# Reading an antibody interface on MlaB

The target is MlaB, a STAS-domain protein from Micromonosporaceae and part of the Mla system, which maintains outer membrane lipid asymmetry. The antibody covers two neighboring helices and the loops beside them. One helix offers A19, A20, F23, P24 and L27, a mostly greasy strip with acidic E22 alongside. The other offers A49, Q52, L53 and A56, then the charged R59 and E60. The loops add I16, Q17 and two more acids, E13 and E45.

Every structure and every verdict on binding here is computed; none was measured.

Target sequence: MNHDTRAVELRDELTIQTAAVEFPRLLAALDKNATVRVGLAGVTEMDTAGLQLLLAVRREARRLGGDAEFHDASDAVRAALAIVHLDDKLRPAGGAG

Starting design, heavy and light chains: VH: EVQLVESGGGLVQPGGSLRLSCAASGFNVRYYAIHWVRQAPGKGLEWVAYIFAYFGNIYYADSVKGRFTISADTSKNTAYLQMNSLRAEDTAVYYCARYYGYKPGSSDSYWGQGTLVTVSS VL: DIQMTQSPSSLSASVGDRVTITCRASQSITNYLAWYQQKPGKAPKLLIYSASNLQSGVPSRFSGSRSGTDFTLTISSLQPEDFATYYCQQSRSFPYTFGQGTKVEIK

Predicted complex (target, then binder):
């Protein structure tokens, strides 16, 4: 049962070069039946690998019975999401928008 | 304790093949990038290949592209370097490594002790 | 590909000397640069990551700095155990590349 919401902040580059550092760190923040809040305000650059990493974290969270919610998308994140039309795939499961 | 152990080096003729293994312990190779780096006798370090198994991201140095294949078997917690069409200039000590060298707080650097590959007639 | 031009190729110095080794990147790599020490028959050992951050367990006489595409490793007071070859490596873009190395010999 989800009792607490954990928060993790990402910053700087979220790219093929940084995914190997960020992925295990984000996975360690996941708990069974829990939602993790991932802040994106500090992300200054994002490529396709960065997007795949965020989707994979949410997939792994849902496999554990929880979710991952992405918040405060930076301009870099918004531009990447808008180009590929994936805005709604990163929104909170129970929320609008 | 994180450890990496290379094996499979040896003497091989030009045009031959050899498969190197990188056995990891203390971490799951599925979730971390693994690199191969080589060093010819008396020469400097040369980065060779990269795998991030979870996402299937694989990159090679131009000097080995098309001849070498990096892979991982997560059930054995082992990465591999399949080396085909070997040439004399491939003679080197081959290291496998888990390392990052770029972000603040990113201080991991784990290397094996290396395995020697000699390509000679 | 990003070339890393390292200088000098070798140097001789006395215990206690200040030693400076430089690397120049052929294009911007921001702070995606590491410095390694390698002794004969051993794997490379990380000294500096992200251009200027000291790796845990590395003596404070080692430091790194960046000015644009120029990077410097400094040993403030050379010790007998610092006899080794030093390499820079960029990790900004694939293929990752090393400088050619600097062999430090003690007089």
């Amino acid at each position: 049962m989800n009792h607490d919401t954990r928060a993790v902040e990402l910053r700087d580059e979220l790219t093929i070069q940084t995914a190997a550092v960020e992925f295990p760190r984000l996975l360690a923040a996941l708990d069974k039946n829990a939602t993790v809040r991932v802040g994106l305000a500090g992300v200054t650059e994002m490529d396709t690998a960065g997007l795949q990493l965020l989707l994979a974290v949410r997939r792994e969270a849902r496999r554990l019975g929880g979710d991952a919610e992405f918040h405060d998308a930076s301009d870099a994140v918004r531009a990447a999401l808008a180009i590929v039309h994936l805005d709604d795939k990163l929104r909170p499961a129970g929320g609008a928008g | 304790e994180v450890q990496l152990v290379e094996s499979g080096g040896g003497l091989v003729q030009p045009g031959g093949s050899l498969r190197l293994s990188c056995a990891a312990s203390g971490f799951n190779v599925r979730y971390y990038a693994i690199h191969w780096v080589r060093q010819a006798p008396g020469k400097g370090l040369e980065w060779v290949a990269y795998i991030f198994a979870y996402f299937g991201n694989i990159y090679y140095a131009d000097s080995v592209k098309g001849r070498f294949t990096i892979s991982a078997d997560t059930s054995k917690n082992t990465a591999y370097l399949q080396m085909n069409s070997l040439r004399a200039e491939d003679t080197a000590v081959y290291y496998c490594a888990r390392y990052y060298g770029y972000k603040p707080g990113s201080s991991d650097s784990y290397w094996g002790q290396g395995t020697l590959v000699t390509v000679s007639s | 590909d990003i070339q890393m031009t390292q200088s000098p190729s070798s140097l001789s110095a006395s215990v206690g000397d200040r030693v400076t080794i430089t690397c120049r990147a052929s294009q911007s790599i921001t702070n995606y640069l590491a410095w390694y020490q390698q002794k004969p028959g051993k794997a490379p050992k990380l000294l500096i990551y992200s251009a200027s951050n000291l790796q845990s367990g590395v003596p404070s006489r080692f430091s790194g700095s960046r000015s644009g595409t120029d990077f410097t490793l400094t040993i403030s007071s050379l010790q007998p155990e610092d006899f080794a070859t030093y390499y820079c490596q960029q990790s900004r873009s694939f293929p990752y590349t090393f400088g050619q190395g600097t062999k430090v010999e003690i007089k």

Residues are numbered sequentially along each chain. At the start, heavy F52, Y54 and F55 meet the greasy strip, heavy Y100, Y102 and K103 run along the first helix and its loop, and light Y32 and R92 face the acids E13 and E45. Each design below changes the running best, which is replaced only when a design is predicted to beat it.

## 1. Heavy Y32F + light T30R

What happens when heavy CDR-H1 loses a hydroxyl and light CDR-L1 gains a positive charge?

Result: Predicted binding is essentially unchanged, so the starting design remains the running best. Heavy F32 still rests against target P24, as Y32 did. Light R30 forms salt bridges with E13 and E45, where T30 had no lasting contact, but light R92 loses its own bridge to E45. The new charge may largely replace an old one.

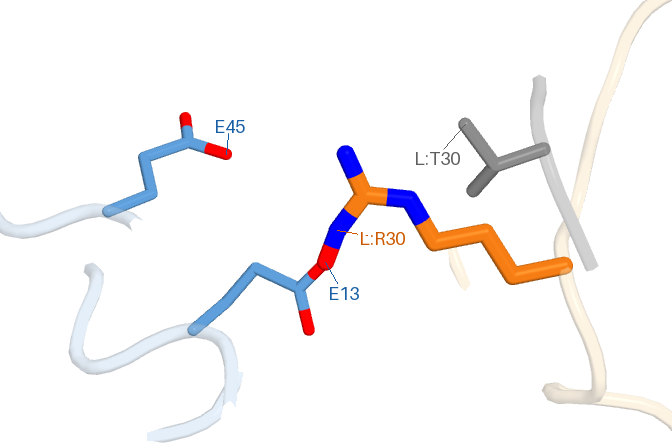
Close-up of light T30R beside target E13 and E45, with the old side chain gray, the new one orange and the target blue. The close-ups each come from a single predicted structure, whose polar contacts are dashed; the text counts only contacts that most of the models share.

## 2. Heavy Y100R + light Y32F + light S91T

Can CDR-H3 take an arginine at 100 while the light chain changes at 32 and 91?

Result: This design is expected to hurt binding badly, and the running best stays. Y100 had lain against A20 and V21 and hydrogen-bonded to A20's backbone; light Y32 had hydrogen-bonded to E13, and S91 only grazed Q17. The new complex is too uncertain to assign contacts. A charge probably suits the small, nonpolar A20 and V21 poorly, but the three mutations cannot be separated.

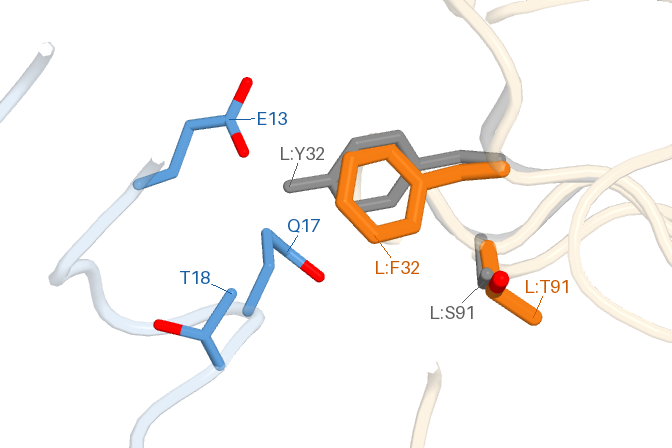
Close-up of light Y32F and S91T, laid onto the earlier design's pose, near target E13, Q17 and T18.

## 3. Heavy Y59W + heavy Y102R + light Y32F

Does a larger ring at heavy 59 combine well with arginine at heavy 102 and phenylalanine at light 32?

Result: Predicted binding is far weaker; the running best is kept. Y59 had touched I16, and Y102 had contacted Q17, T18 and V21. Again the model gives no trustworthy new contacts. Phenylalanine at light 32 cannot make tyrosine's hydrogen bond to E13, which may contribute, though the heavy mutations could matter as much.

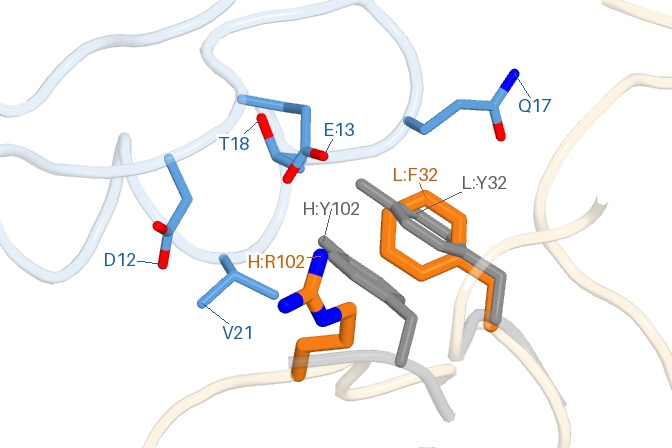
Close-up of heavy Y102R and light Y32F, laid onto the earlier design's pose, near target D12, E13, Q17, T18 and V21.

## 4. Heavy N57R + heavy K103P + heavy P104R

What if the positive charge in CDR-H3 moves one position along, and CDR-H2 gains another?

Result: Predicted binding is stronger, and this design becomes the running best. R57 keeps N57's contact with I16 and adds A49 and a hydrogen bond to Q52. P103 gives up K103's contacts, including its salt bridge with E22, while R104 now bridges D12 and E22, despite lying near the like-charged R25. Arginine's length and charge plausibly help at both sites, but the shares are unknown.

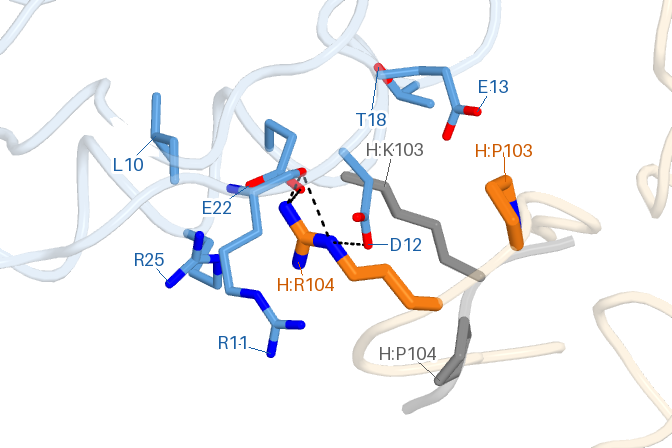
Close-up of heavy K103P and P104R near target L10, R11, D12, E13, T18, E22 and R25.

## 5. Heavy S106L + light T30R

Is light R30 worth another look, this time beside a greasier residue in CDR-H3?

Result: Predicted binding is improved, so both mutations are carried forward. Light R30 again reaches E13 and E45 with salt bridges, a natural match of opposite charges. Heavy L106 makes only glancing contact with V21 and R25, little more than S106 did. The arginine offers the clearer explanation, without proving that it earns the gain.

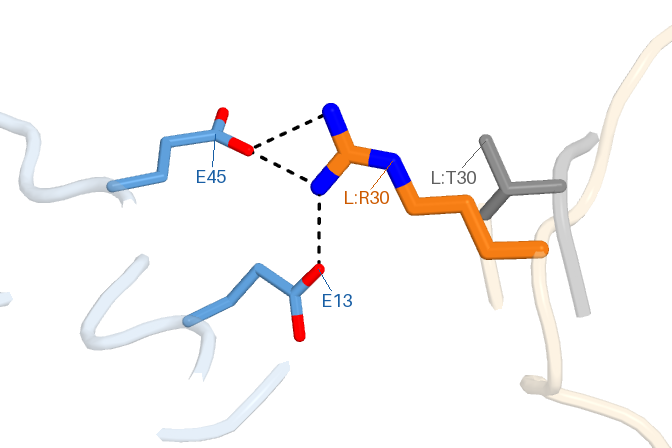
Close-up of light T30R near target E13 and E45.

## 6. Heavy A33F + heavy L106E

Could a ring at heavy 33 fill space in CDR-H1 while heavy 106 turns acidic?

Result: The pair is expected to hurt binding severely, and the running best stands. F33 actually gains contact with I16 and A20, where A33 merely brushed A20. E106 loses L106's slight contacts, and Y100 loses its hydrogen bond to A20's backbone. The added contacts do not explain the drop; the bulk of F33 may carry a cost they do not show.

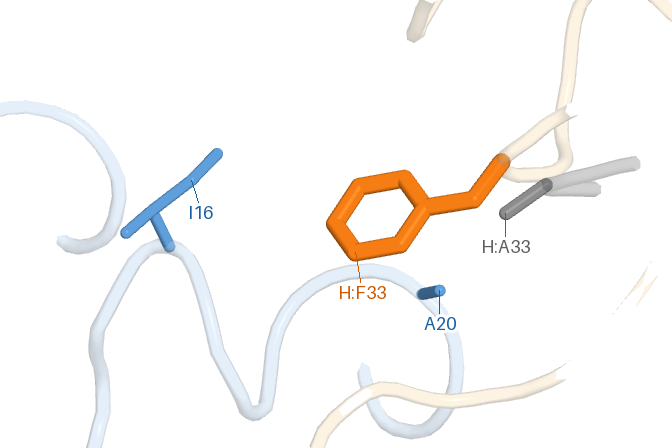
Close-up of heavy A33F near target I16 and A20.

## 7. Heavy Y54W + heavy R104K + heavy L106Y

Will conservative-looking swaps at heavy 54 and 104, plus an aromatic at 106, be tolerated?

Result: Predicted binding is far weaker, and none of the three is kept. K104 retains the salt bridge with E22, and Y106 gains contacts with V21 and R25. W54, however, touches only F23, whereas Y54 also met A56 and hydrogen-bonded to E60. Losing that polar contact may be one cause among several.

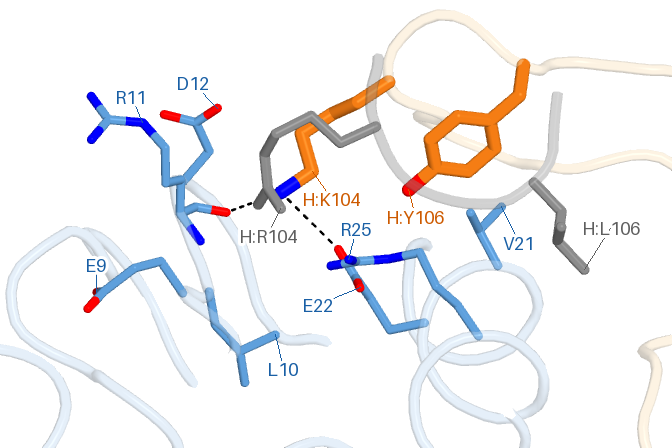
Close-up of heavy R104K and L106Y near target E9, L10, R11, D12, V21, E22 and R25.

## 8. Heavy Y32S + heavy Y54W + heavy Y59F

How much aromatic and hydroxyl character can the heavy chain give up at once?

Result: A great deal of predicted binding is lost, and the running best is unchanged. S32 no longer reaches P24, W54 again keeps F23 but not A56 or E60, and F59 only skims I16. Serine is probably too small to replace the ring at 32, though the blame is shared among three mutations.

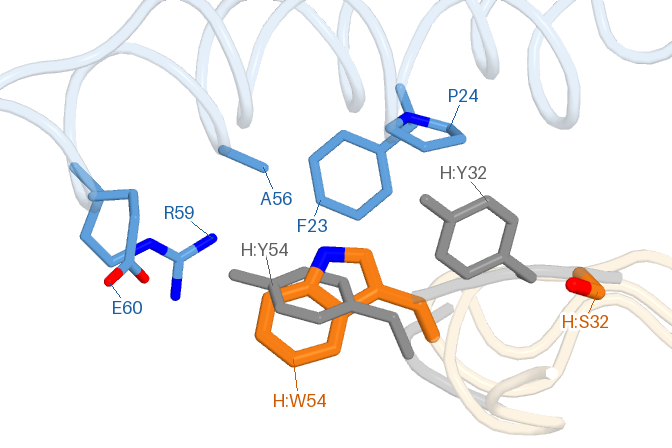
Close-up of heavy Y54W and Y32S near target F23, P24, A56, R59 and E60.

## 9. Heavy A33Y + light S91P + light R92K

Does heavy 33 accept tyrosine when light CDR-L3 changes at two neighboring positions?

Result: This design is predicted to bind far less well, so the running best continues. A33 had only brushed A20, while light S91 and R92 made slight contacts around Q17. No reliable contacts emerge for the replacements. Tyrosine's bulk at 33 is a plausible problem, but proline and lysine remain suspects too.

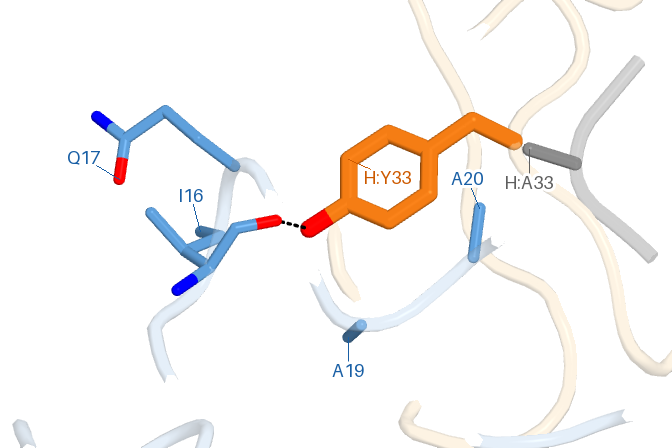
Close-up of heavy A33Y near target I16, Q17, A19 and A20.

## 10. Heavy F52S + heavy Y59F + heavy Y100F

What becomes of the greasy strip if heavy 52 turns small and polar, and two tyrosines lose their hydroxyls?

Result: Predicted binding is sharply reduced; the running best survives. S52 drops all of F52's contacts with A19, A20 and F23. F59 still meets I16, while F100 keeps V21 but loses A20. Replacing a large greasy ring with serine is the likeliest weakness, though not an isolated one.

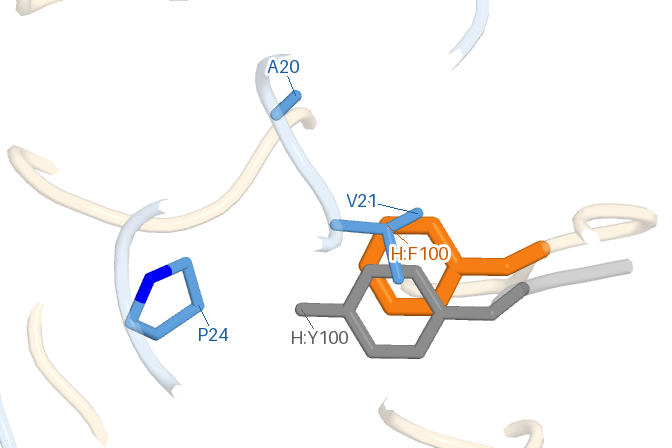
Close-up of heavy Y100F near target A20, V21 and P24.

## 11. Heavy Y54M + light S93Q

Can a flexible, greasy methionine stand in for tyrosine at heavy 54, with glutamine at light 93?

Result: Predicted binding is weaker, though less drastically than in the designs carrying W54, and the running best holds. M54 keeps F23 but loses A56 and the hydrogen bond to E60. Light Q93 grazes Q17 much as S93 did. Methionine has no hydroxyl to offer E60, a likely part of the loss.

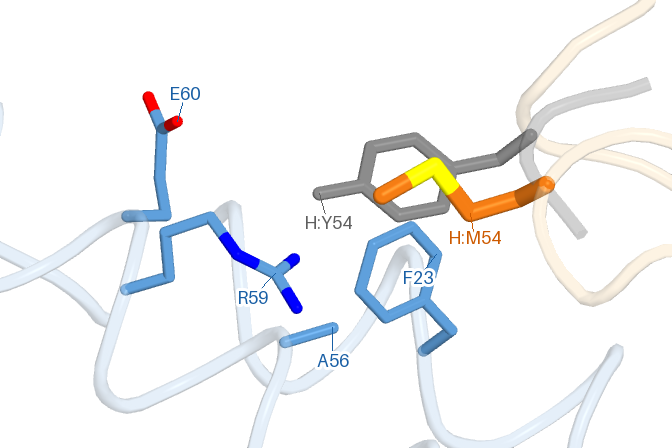
Close-up of heavy Y54M near target F23, A56, R59 and E60.

## 12. Heavy R104I + light Y32F

What if heavy 104 trades charge for grease while light 32 loses its hydroxyl?

Result: Predicted binding is far weaker, and both mutations are dropped. I104 finds V21 but cannot keep R104's salt bridge with E22. Light F32 still touches E13 and T18, without the hydrogen bond to E13. Both changes remove polar partners for acids, a reasonable but unseparated explanation.

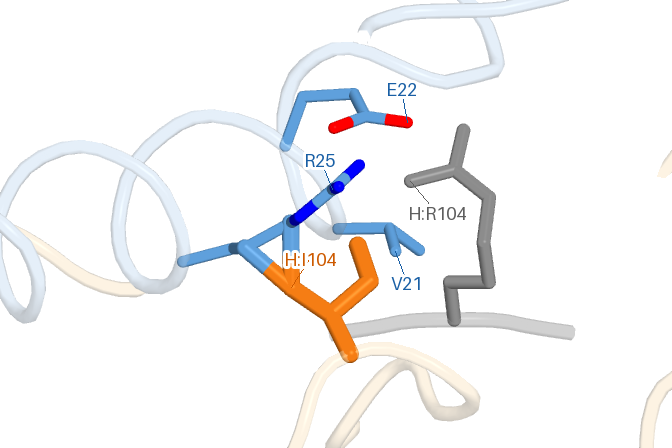
Close-up of heavy R104I, with the old binder laid onto the new pose, near target V21, E22 and R25.

## 13. Heavy Y32F + heavy A33V + light R92H

Would a slightly larger residue at heavy 33 work alongside phenylalanine at 32 and histidine at light 92?

Result: Predicted binding is stronger, giving a new running best. F32 keeps P24, and V33 rests against A20. Light H92 hydrogen-bonds to Q17 through its own backbone, so its side chain earns no clear credit. Y100 loses its contacts with A20, and R57 loses A49. Valine may add grease without the bulk of a ring, but the gain belongs to the trio.

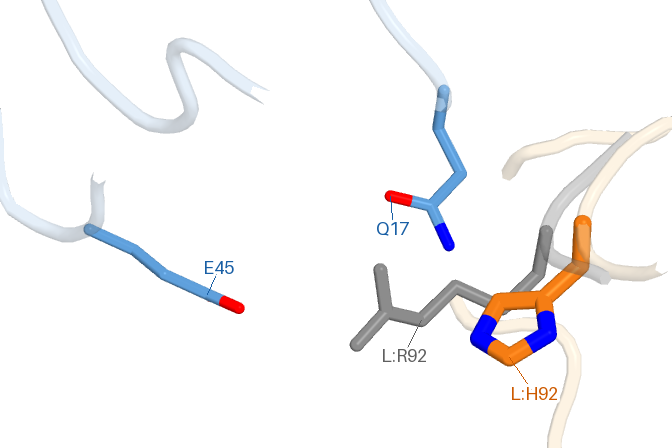
Close-up of light R92H near target Q17 and E45.

## 14. Heavy Y54N + heavy R57Q + light F94L

Can CDR-H2 manage with shorter or uncharged polar residues at 54 and 57, and light 94 without its ring?

Result: The change is expected to hurt greatly, and the running best remains. Y54 had met F23 and A56 and hydrogen-bonded to R59 and E60; R57 had reached I16 and Q52; light F94 only skimmed I16. The new contacts cannot be assigned with confidence. Asparagine lacks the ring that faced F23, a plausible but unisolated fault.

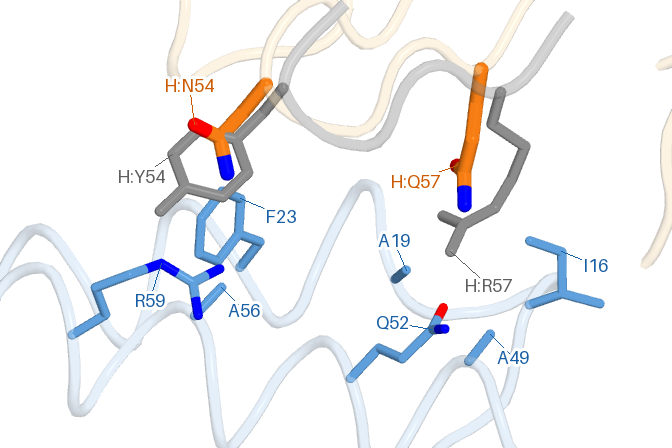
Close-up of heavy Y54N and R57Q near target I16, A19, F23, A49, Q52, A56 and R59.

## 15. Heavy R57N + heavy I58T

Could heavy 57 return to its original asparagine, with threonine beside it?

Result: Predicted binding is far weaker, so the running best is retained. N57 loses R57's contacts with I16 and Q52, while residue 58 touches nothing lasting before or after. R104 gains a salt bridge with E22, yet this does not rescue the design. The shorter side chain at 57 probably matters, although I58T could act indirectly.

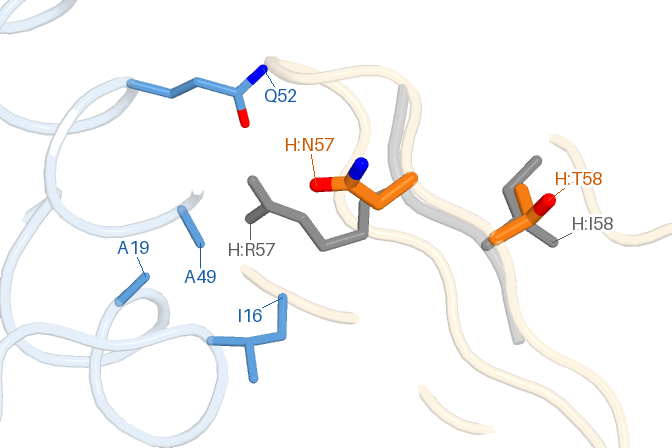
Close-up of heavy R57N and I58T near target I16, A19, A49 and Q52.

## What this target wants from a binder

The overall best is the design from section 13, predicted to bind far more strongly than the start.

Final design, heavy and light chains: VH: EVQLVESGGGLVQPGGSLRLSCAASGFNVRYFVIHWVRQAPGKGLEWVAYIFAYFGRIYYADSVKGRFTISADTSKNTAYLQMNSLRAEDTAVYYCARYYGYPRGLSDSYWGQGTLVTVSS VL: DIQMTQSPSSLSASVGDRVTITCRASQSIRNYLAWYQQKPGKAPKLLIYSASNLQSGVPSRFSGSRSGTDFTLTISSLQPEDFATYYCQQSHSFPYTFGQGTKVEIK

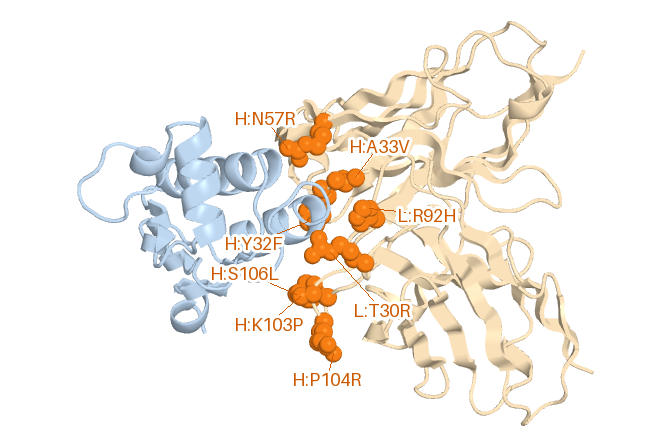
The whole final complex, with the target pale blue, the binder pale orange and side chains that differ from the start shown as orange spheres.

The predictions favor an aromatic core on the heavy chain. F52 and F55 cover the greasy helix surface, and Y31 meets F23 and L27; of these, only F52 was tested, and serine there came with a severe loss. At 54, tyrosine combines a ring for F23 and A56 with hydrogen bonding to E60; tryptophan, methionine and asparagine all appeared in weaker designs. At 32, phenylalanine serves as well as tyrosine against P24, while serine loses that contact.

Heavy 33 seems to want modest size: valine appears in the best design, phenylalanine and tyrosine in far weaker ones. Heavy 57 favors arginine, reaching I16 and Q52. Arginine also looks favorable at 104, but its contacts shift, and none is prominent in the final complex. Nor is Y100's hydrogen bond to A20 essential, since the best design lacks it.

On the light chain, the predictions favor R30 facing E13 and E45, and Y32 with its hydroxyl available to E13. Histidine is acceptable at 92, where the backbone makes the contact.

What to avoid, then, is bulk at heavy 33, loss of the ring at heavy 52 or 54, and a shortened side chain at heavy 57. Nearly all these lessons come from mutations made together, so they are leads for single-mutation tests, not settled rules.